# Mutating a nanobody against a nematode UPF0029 domain

The nanobody covers a patch of a UPF0029 domain-containing protein from Rhabditida where helices meet strands. This surface mixes aromatic and aliphatic side chains with polar groups and scattered charges. All structures and binding effects described here are inferred by computation, and none has been observed.

Target sequence: MLENVGSPIIYTLVTMVKNFLEVKLVLERLLENPKIARATHNIYAYRIIQSKDGRITRLQNCFDDGETGASSKMLQLLEKMRADNVLVIVSRWYGGIHLGPDRFRHITNLTYDILSKLEA

Starting nanobody: QVQLQESGGGLVQAGGSLRLSCAASGRTFRFAIMGWYRQAPGKERELVATINDGGSASYADSVRGRFTIARDNAKNTVYLQMNSLNPEDTAVYYCNAFAFRTAGGGAADYWGQGTQVTVSS

The predicted pose of the binder on its target:
């Protein structure tokens, strides 16, 4: 799902993933799109449930792609919503204006909106 | 041209420690997610730990509290400190770098050759 917010364009994509290999494959495929590859920032966060020998573990991390602090807020949101086996990717194109602290709010709001639809 | 080279593997007694290193060359990996995987004989390769571009780490449950991943961007090197080793940790350990924004504008997945870790009882 893609949304345009102010001068910078922000797009959020969510997909289900079972393991980190799938995270990498999704990101590789997404970056084959030249518009996405040329984004100023492609930020992502994921949470994965992994089952081994009857034990359940969570593997999670995030990646800022130069948008310092943004991905950790996305991961925090995933934790609060207990969203598992998902990868969230936010693409942002810089339009000559820095959003400052508002960029975190925009990224968080977009992530929340998409994840709320997945709960249905 | 791009290479990941693991070192530090070997034979260790249960309860012991090892520190693995992965030296990267051919490009900087400052903006990559780095990780360690392992593969025991007859098993699928599994993710052990990742460390993102900001230094935040994530661990498989089987190693949490015993293993620590760290990165030194100045040396283009990632480390895995392995403590309280048990025989189930016996595997070939692989360094991995998932690099964003390659020269072609996409992503690339790089793997080392692996280093053997053997934990005896």
């Amino acid at each position: 799902m893609l949304e345009n917010v102010g001068s910078p364009i922000i797009y959020t994509l969510v997909t289900m993933v079972k393991n980190f290999l799938e995270v990498k494959l999704v990101l590789e495929r997404l970056l084959e799109n030249p518009k996405i590859a040329r984004a100023t920032h492609n930020i992502y966060a994921y949470r994965i449930i992994q089952s081994k020998d009857g034990r359940i573990t969570r593997l999670q991390n995030c990646f800022d792609d130069g948008e310092t602090g943004a991905s950790s807020k996305m991961l925090q949101l995933l934790e609060k919503m207990r969203a598992d086996n998902v990868l969230v990717i936010v693409s942002r194109w810089y339009g000559g204006i820095h959003l400052g602290p508002d960029r975190f709010r925009h990224i968080t709001n977009l992530t929340y909106d998409i994840l709320s639809k997945l709960e249905a | 041209q791009v290479q990941l080279q693991e070192s530090g593997g070997g034979l260790v007694q249960a309860g012991g420690s090892l520190r693995l290193s992965c030296a990267a060359s051919g490009r900087t990996f400052r903006f990559a997610i780095m990780g360690w995987y392992r593969q025991a004989p007859g098993k699928e390769r599994e993710l052990v730990a990742t460390i993102n571009d900001g230094g935040s780490a994530s661990y498989a449950d089987s190693v949490r509290g015993r293993f620590t991943i760290a990165r030194d961007n100045a040396k283009n090197t990632v480390y895995l400190q392995m403590n309280s080793l048990n025989p189930e940790d016996t595997a070939v350990y692989y360094c991995n770098a998932f690099a964003f924004r390659t020269a072609g504008g996409g992503a690339a997945d790089y793997w080392g050759q692996g280093t053997q870790v053997t934990v005896s009882s």

Numbering runs sequentially along each chain, without an antibody scheme. Every mutation is in the nanobody, and each mutant is compared with the baseline, the best design so far.

## A32F/D53M

What do larger hydrophobic side chains do at CDR1 position 32 and CDR2 position 53?

Result: The mutant ranks far lower, with no reliable placement on the target. A32 grazed target F63, while D53 lay against it and hydrogen-bonded to the backbone of target D64 and D65. Crowding or lost hydrogen bonds could be responsible.

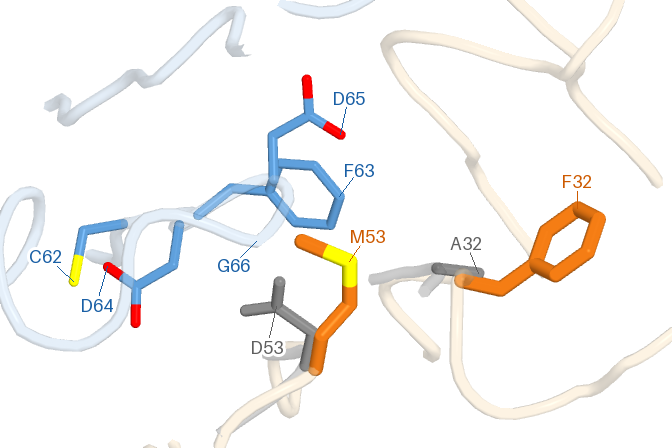
A32F/D53M on the baseline pose near target F63, D64 and D65, with old side chains gray, new ones orange and target residues blue. Only one of the repeated predictions is pictured each time, with dashes for its possible hydrogen bonds; the discussion ignores those that don't recur across predictions.

## A32D/I33E

How do two neighboring acids fare in CDR1?

Result: Binding is predicted to weaken greatly, and no convincing pose emerges. I33 rested against target F20 and N61. Burying glutamate there may be costly, but the two mutations cannot be judged separately.

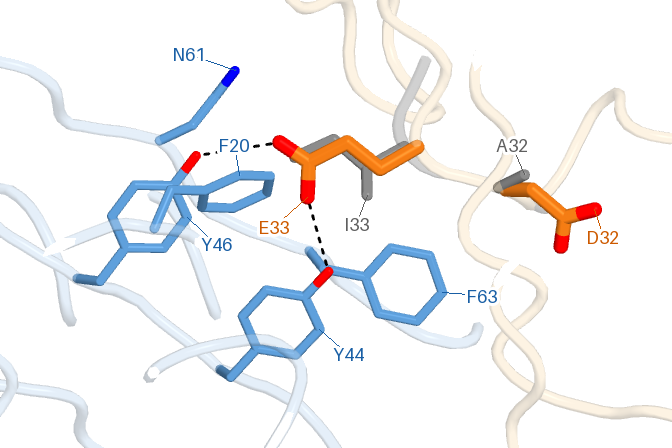
A32D/I33E near target F20, Y44, Y46, N61 and F63.

## I33F/S58D

What about an aromatic ring in CDR1 together with an acid in CDR2?

Result: This mutant ranks higher and becomes the baseline. F33 keeps the contacts with target F20 and N61 and adds Y44 and Y46, plausibly filling an aromatic site better. D58 retains serine's hydrogen bond to the target Q60 backbone and now leans on L59 and Q60 instead of N61. Either mutation, or both, may supply the gain.

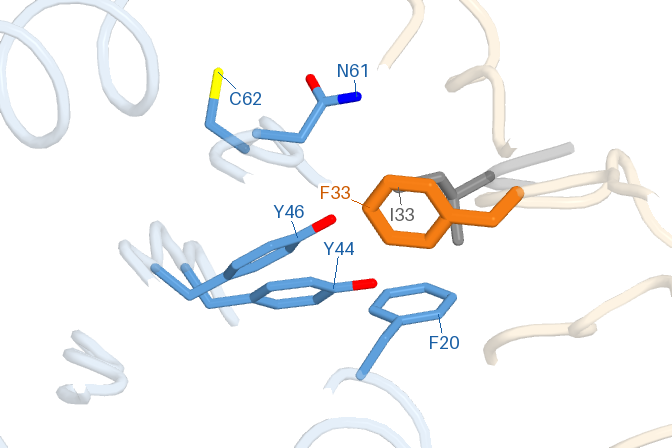
I33F beside target F20, Y44, Y46 and N61.

## N96D

Does a negative charge at the base of CDR3 matter?

Result: Predicted binding is essentially unchanged, so N96 stays. Its hydrogen bond to target K24 becomes a salt bridge, whose benefit may be offset by the cost of stripping water from the acid.

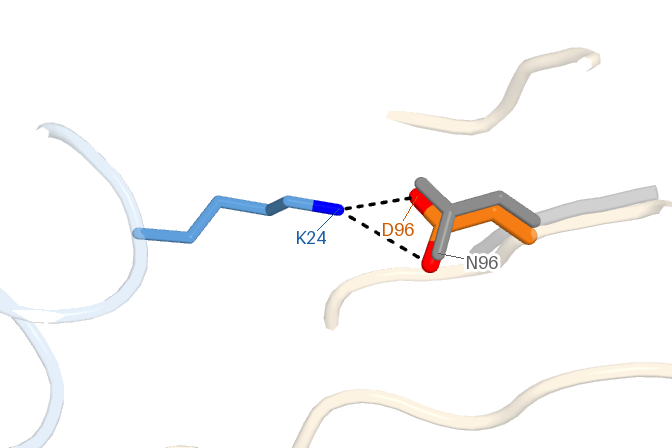
N96D beside target K24.

## D58N/F98Y

What follows from neutralizing CDR2 position 58 while adding a hydroxyl to the ring at CDR3 position 98?

Result: By the model, the mutant is much less likely to bind, and its pose is uncertain. D58 met target L59 and Q60, and F98 lay along the target helix at K24, L27 and E28. The lost charge or the extra hydroxyl could each be the cause.

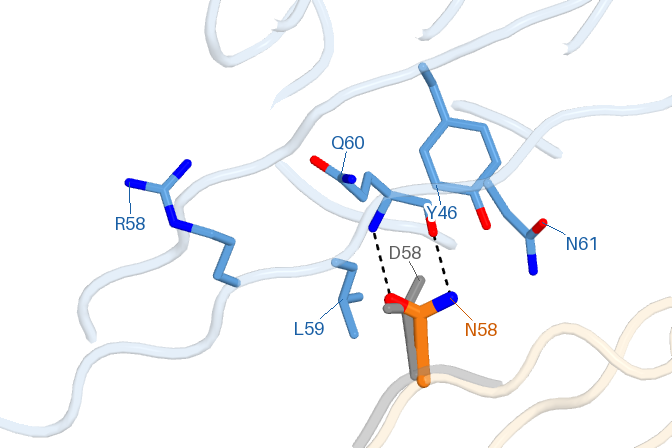
D58N near target L59, Q60 and N61.

## D53I

How does isoleucine compare with aspartate at this CDR2 position?

Result: The mutation is expected to reduce affinity, so D53 is kept. Both side chains touch target F63, and nanobody F100 gains contact with target L27. These contacts do not explain the decline.

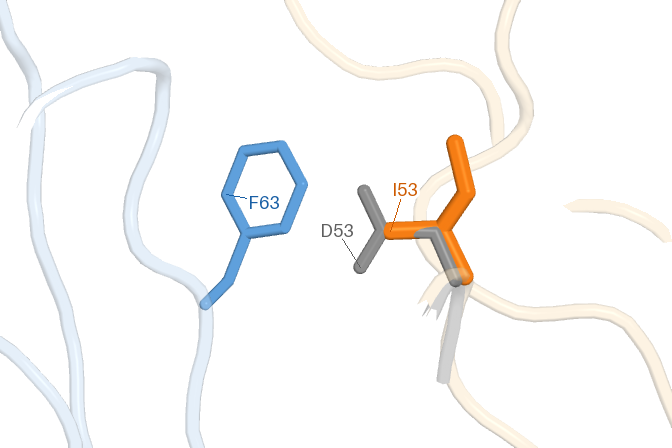
D53I beside target F63.

## F98M

Can a flexible hydrophobic chain stand in for this CDR3 ring?

Result: The mutant ranks much lower and finds no dependable pose. F98 covered target K24, L27 and E28. Since methionine is also nonpolar, the flat, rigid shape of phenylalanine probably matters.

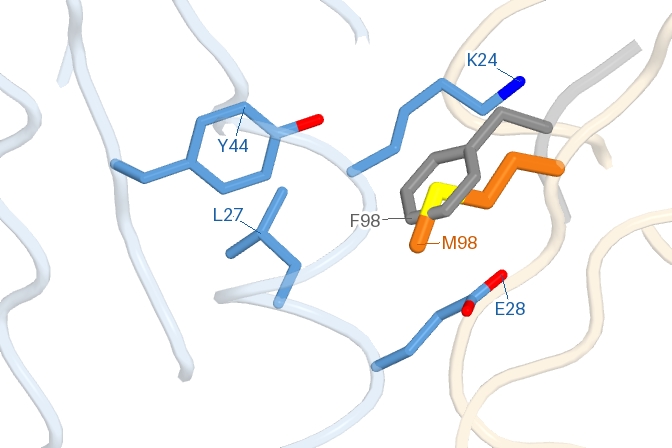
F98M near target K24, L27, E28 and Y44.

## N52D

What does exchanging an amide for an acid do in CDR2?

Result: Binding is predicted to improve, and D52 joins the baseline. N52 hydrogen-bonded to target N61 and the C62 backbone. In a shifted pose, D52 keeps the N61 bond, trades C62 for a bond to Y46 and touches F20. A carboxylate is a good acceptor for tyrosine and amide donors, which may explain the gain. Nanobody F33 also moves, leaving target Y44 and N61 for V23 and K24.

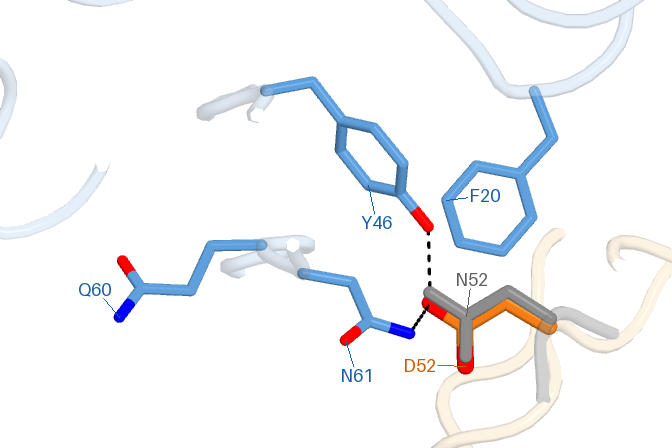
N52D near target F20, Y46 and N61, with the old binder laid onto the new pose.

## F33M

How does methionine behave at CDR1 position 33?

Result: Predicted binding is severely impaired. F33 nestled among target F20, V23, K24 and Y46, whereas M33 meets Y44, N61 and F63 in another pose. Nanobody D52 loses its hold on target F20 and Y46, suggesting that the ring helps position CDR2 as well.

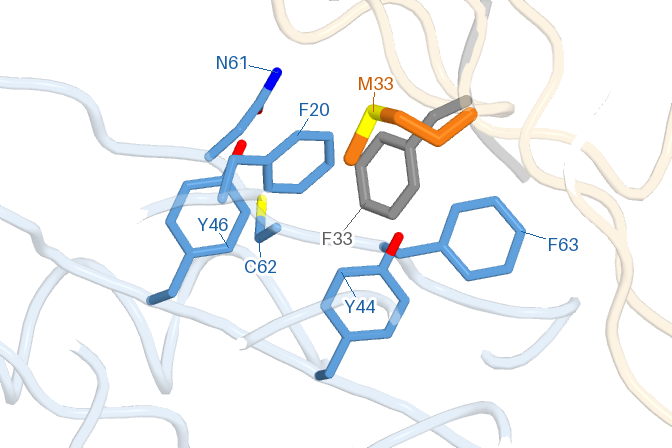
F33M near target F20, Y44, Y46, N61 and F63, with the old binder laid onto the new pose.

## R101M/G105F

What happens when two CDR3 positions take hydrophobic side chains?

Result: The pair is expected to reduce affinity sharply, leaving no credible pose. R101 formed a salt bridge with target D65 and hydrogen-bonded to the backbone of A37 and A39, which methionine's side chain cannot do. G105 only brushed target L31 and A37, and a ring there might not fit.

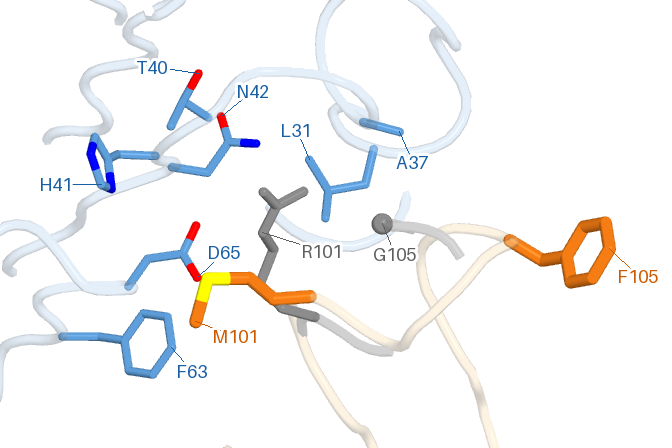
R101M/G105F on the baseline pose near target L31, A37, N42 and D65.

## N96V/R101F

How do valine and phenylalanine serve in place of two polar CDR3 residues?

Result: This mutant ranks far below the baseline and cannot be placed with confidence. Valine cannot reproduce the hydrogen bond from N96 to target K24, nor phenylalanine the salt bridge from R101 to target D65. Their separate costs are unknown.

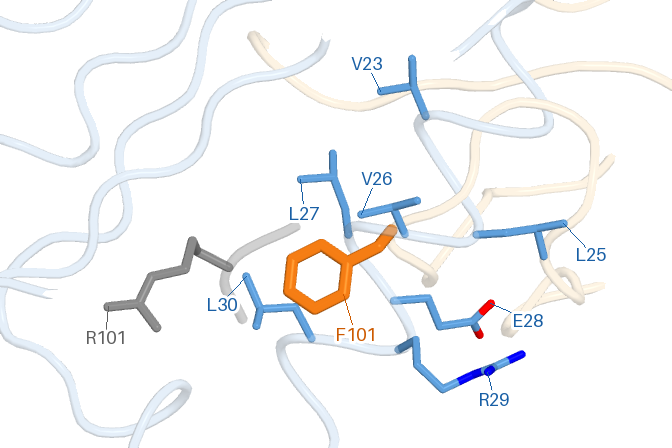
R101F on the baseline pose, with target V23 and L25 through L30 drawn.

## D52Y

What does a large polar ring do at CDR2 position 52?

Result: The model finds binding much less likely and settles on no clear pose. D52 sat against target F20 while hydrogen-bonding to Y46 and N61. Tyrosine is probably too bulky for a site that accommodates asparagine and aspartate.

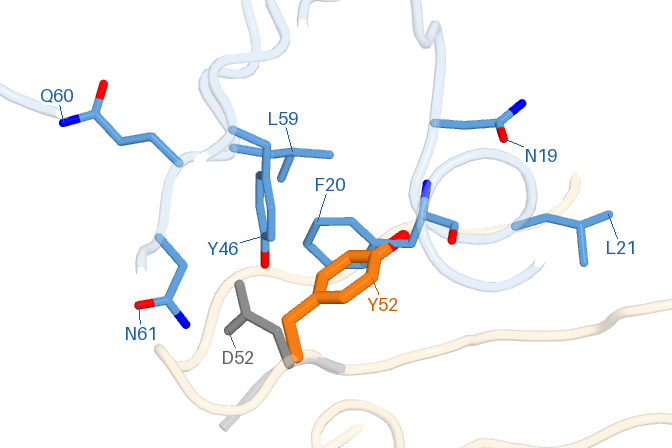
D52Y on the baseline pose near target F20, Y46 and N61.

## S56L/D58H

How does CDR2 respond to larger residues at positions 56 and 58?

Result: A large weakening of binding is predicted, without a trustworthy pose. Both original residues touched target F20, and D58 by now hydrogen-bonded to the F20 backbone and to target Q50. Added bulk at either position could disturb this arrangement.

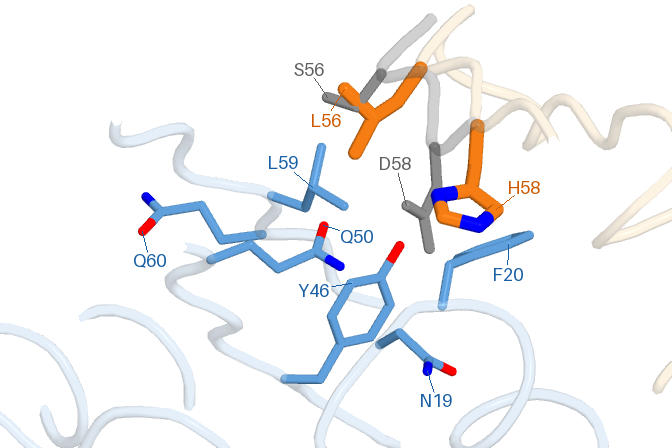
S56L/D58H near target F20, Q50 and L59.

## R101V

What is the effect of valine alone at CDR3 position 101?

Result: The mutant ranks far lower, and its placement is unresolved. Arginine ran past target N42 and F63 and engaged D65 and the backbone of A37 and A39. Valine offers neither the reach nor the charge. Methionine and phenylalanine also lack the charge and hydrogen-bond donors, but only this mutant isolates the position.

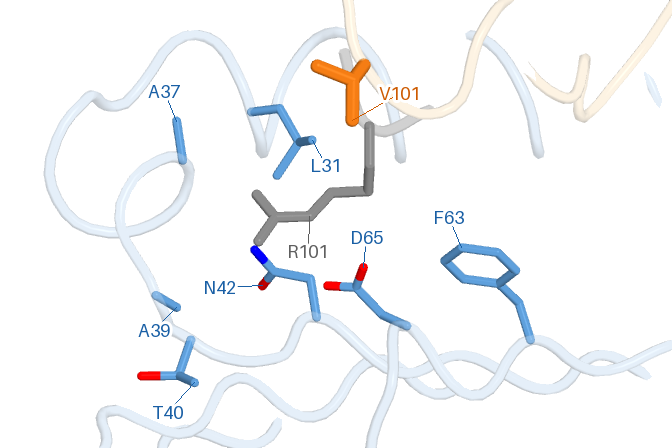
R101V on the baseline pose near target A37, A39, N42, F63 and D65.

## A32D

How does aspartate at CDR1 position 32 fare by itself?

Result: It is expected to enhance affinity and is carried forward. A32 hardly reached target Y44, while D32 rests against it and forms a hydrogen bond, a likely source of the gain. Nanobody R30 also picks up target F63. The earlier A32D/I33E mutant had a different neighbor and baseline, so it was no verdict on this mutation alone.

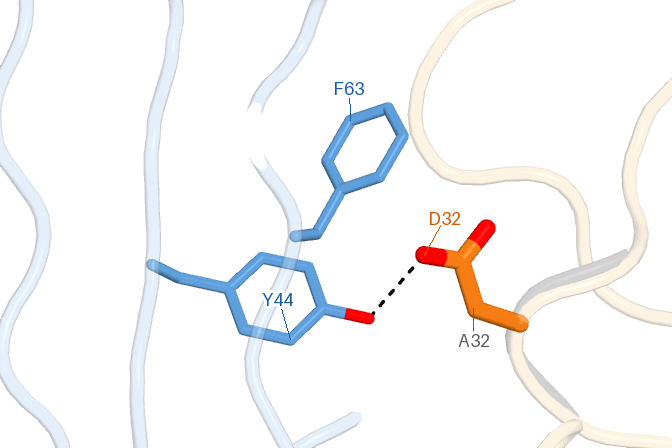
A32D near target Y44 and F63.

## What the target favors

The best design carries A32D/I33F/N52D/S58D and ranks far above the start, with a confidently modelled interface.

Final nanobody: QVQLQESGGGLVQAGGSLRLSCAASGRTFRFDFMGWYRQAPGKERELVATIDDGGSADYADSVRGRFTIARDNAKNTVYLQMNSLNPEDTAVYYCNAFAFRTAGGGAADYWGQGTQVTVSS

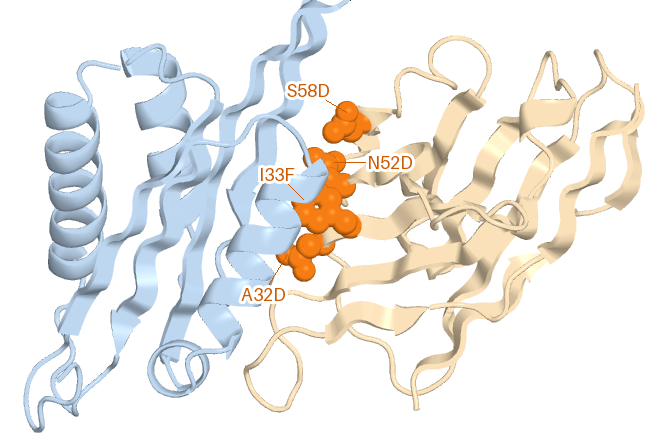
The final complex, with the target pale blue, the nanobody pale orange and the mutated side chains as orange spheres.

The predictions favor phenylalanine at nanobody position 33, against target F20, V23, K24 and Y46, and at 98, along target K24, L27 and E28. F100 adds contact with target L27, L31, Y44 and F63, though it was never varied.

They also favor short acids beside hydrogen-bond donors: nanobody D32 at target Y44, and D52 at target Y46 and N61. D58, near target Q50, fits this pattern but was never changed alone. Position 101 favors arginine, which reaches target D65 and the nearby backbone, while position 96 accepts either asparagine or aspartate opposite target K24.

By the model, the changes to avoid are methionine at nanobody positions 33 or 98, tyrosine at 52, isoleucine at 53 and nonpolar replacements for R101.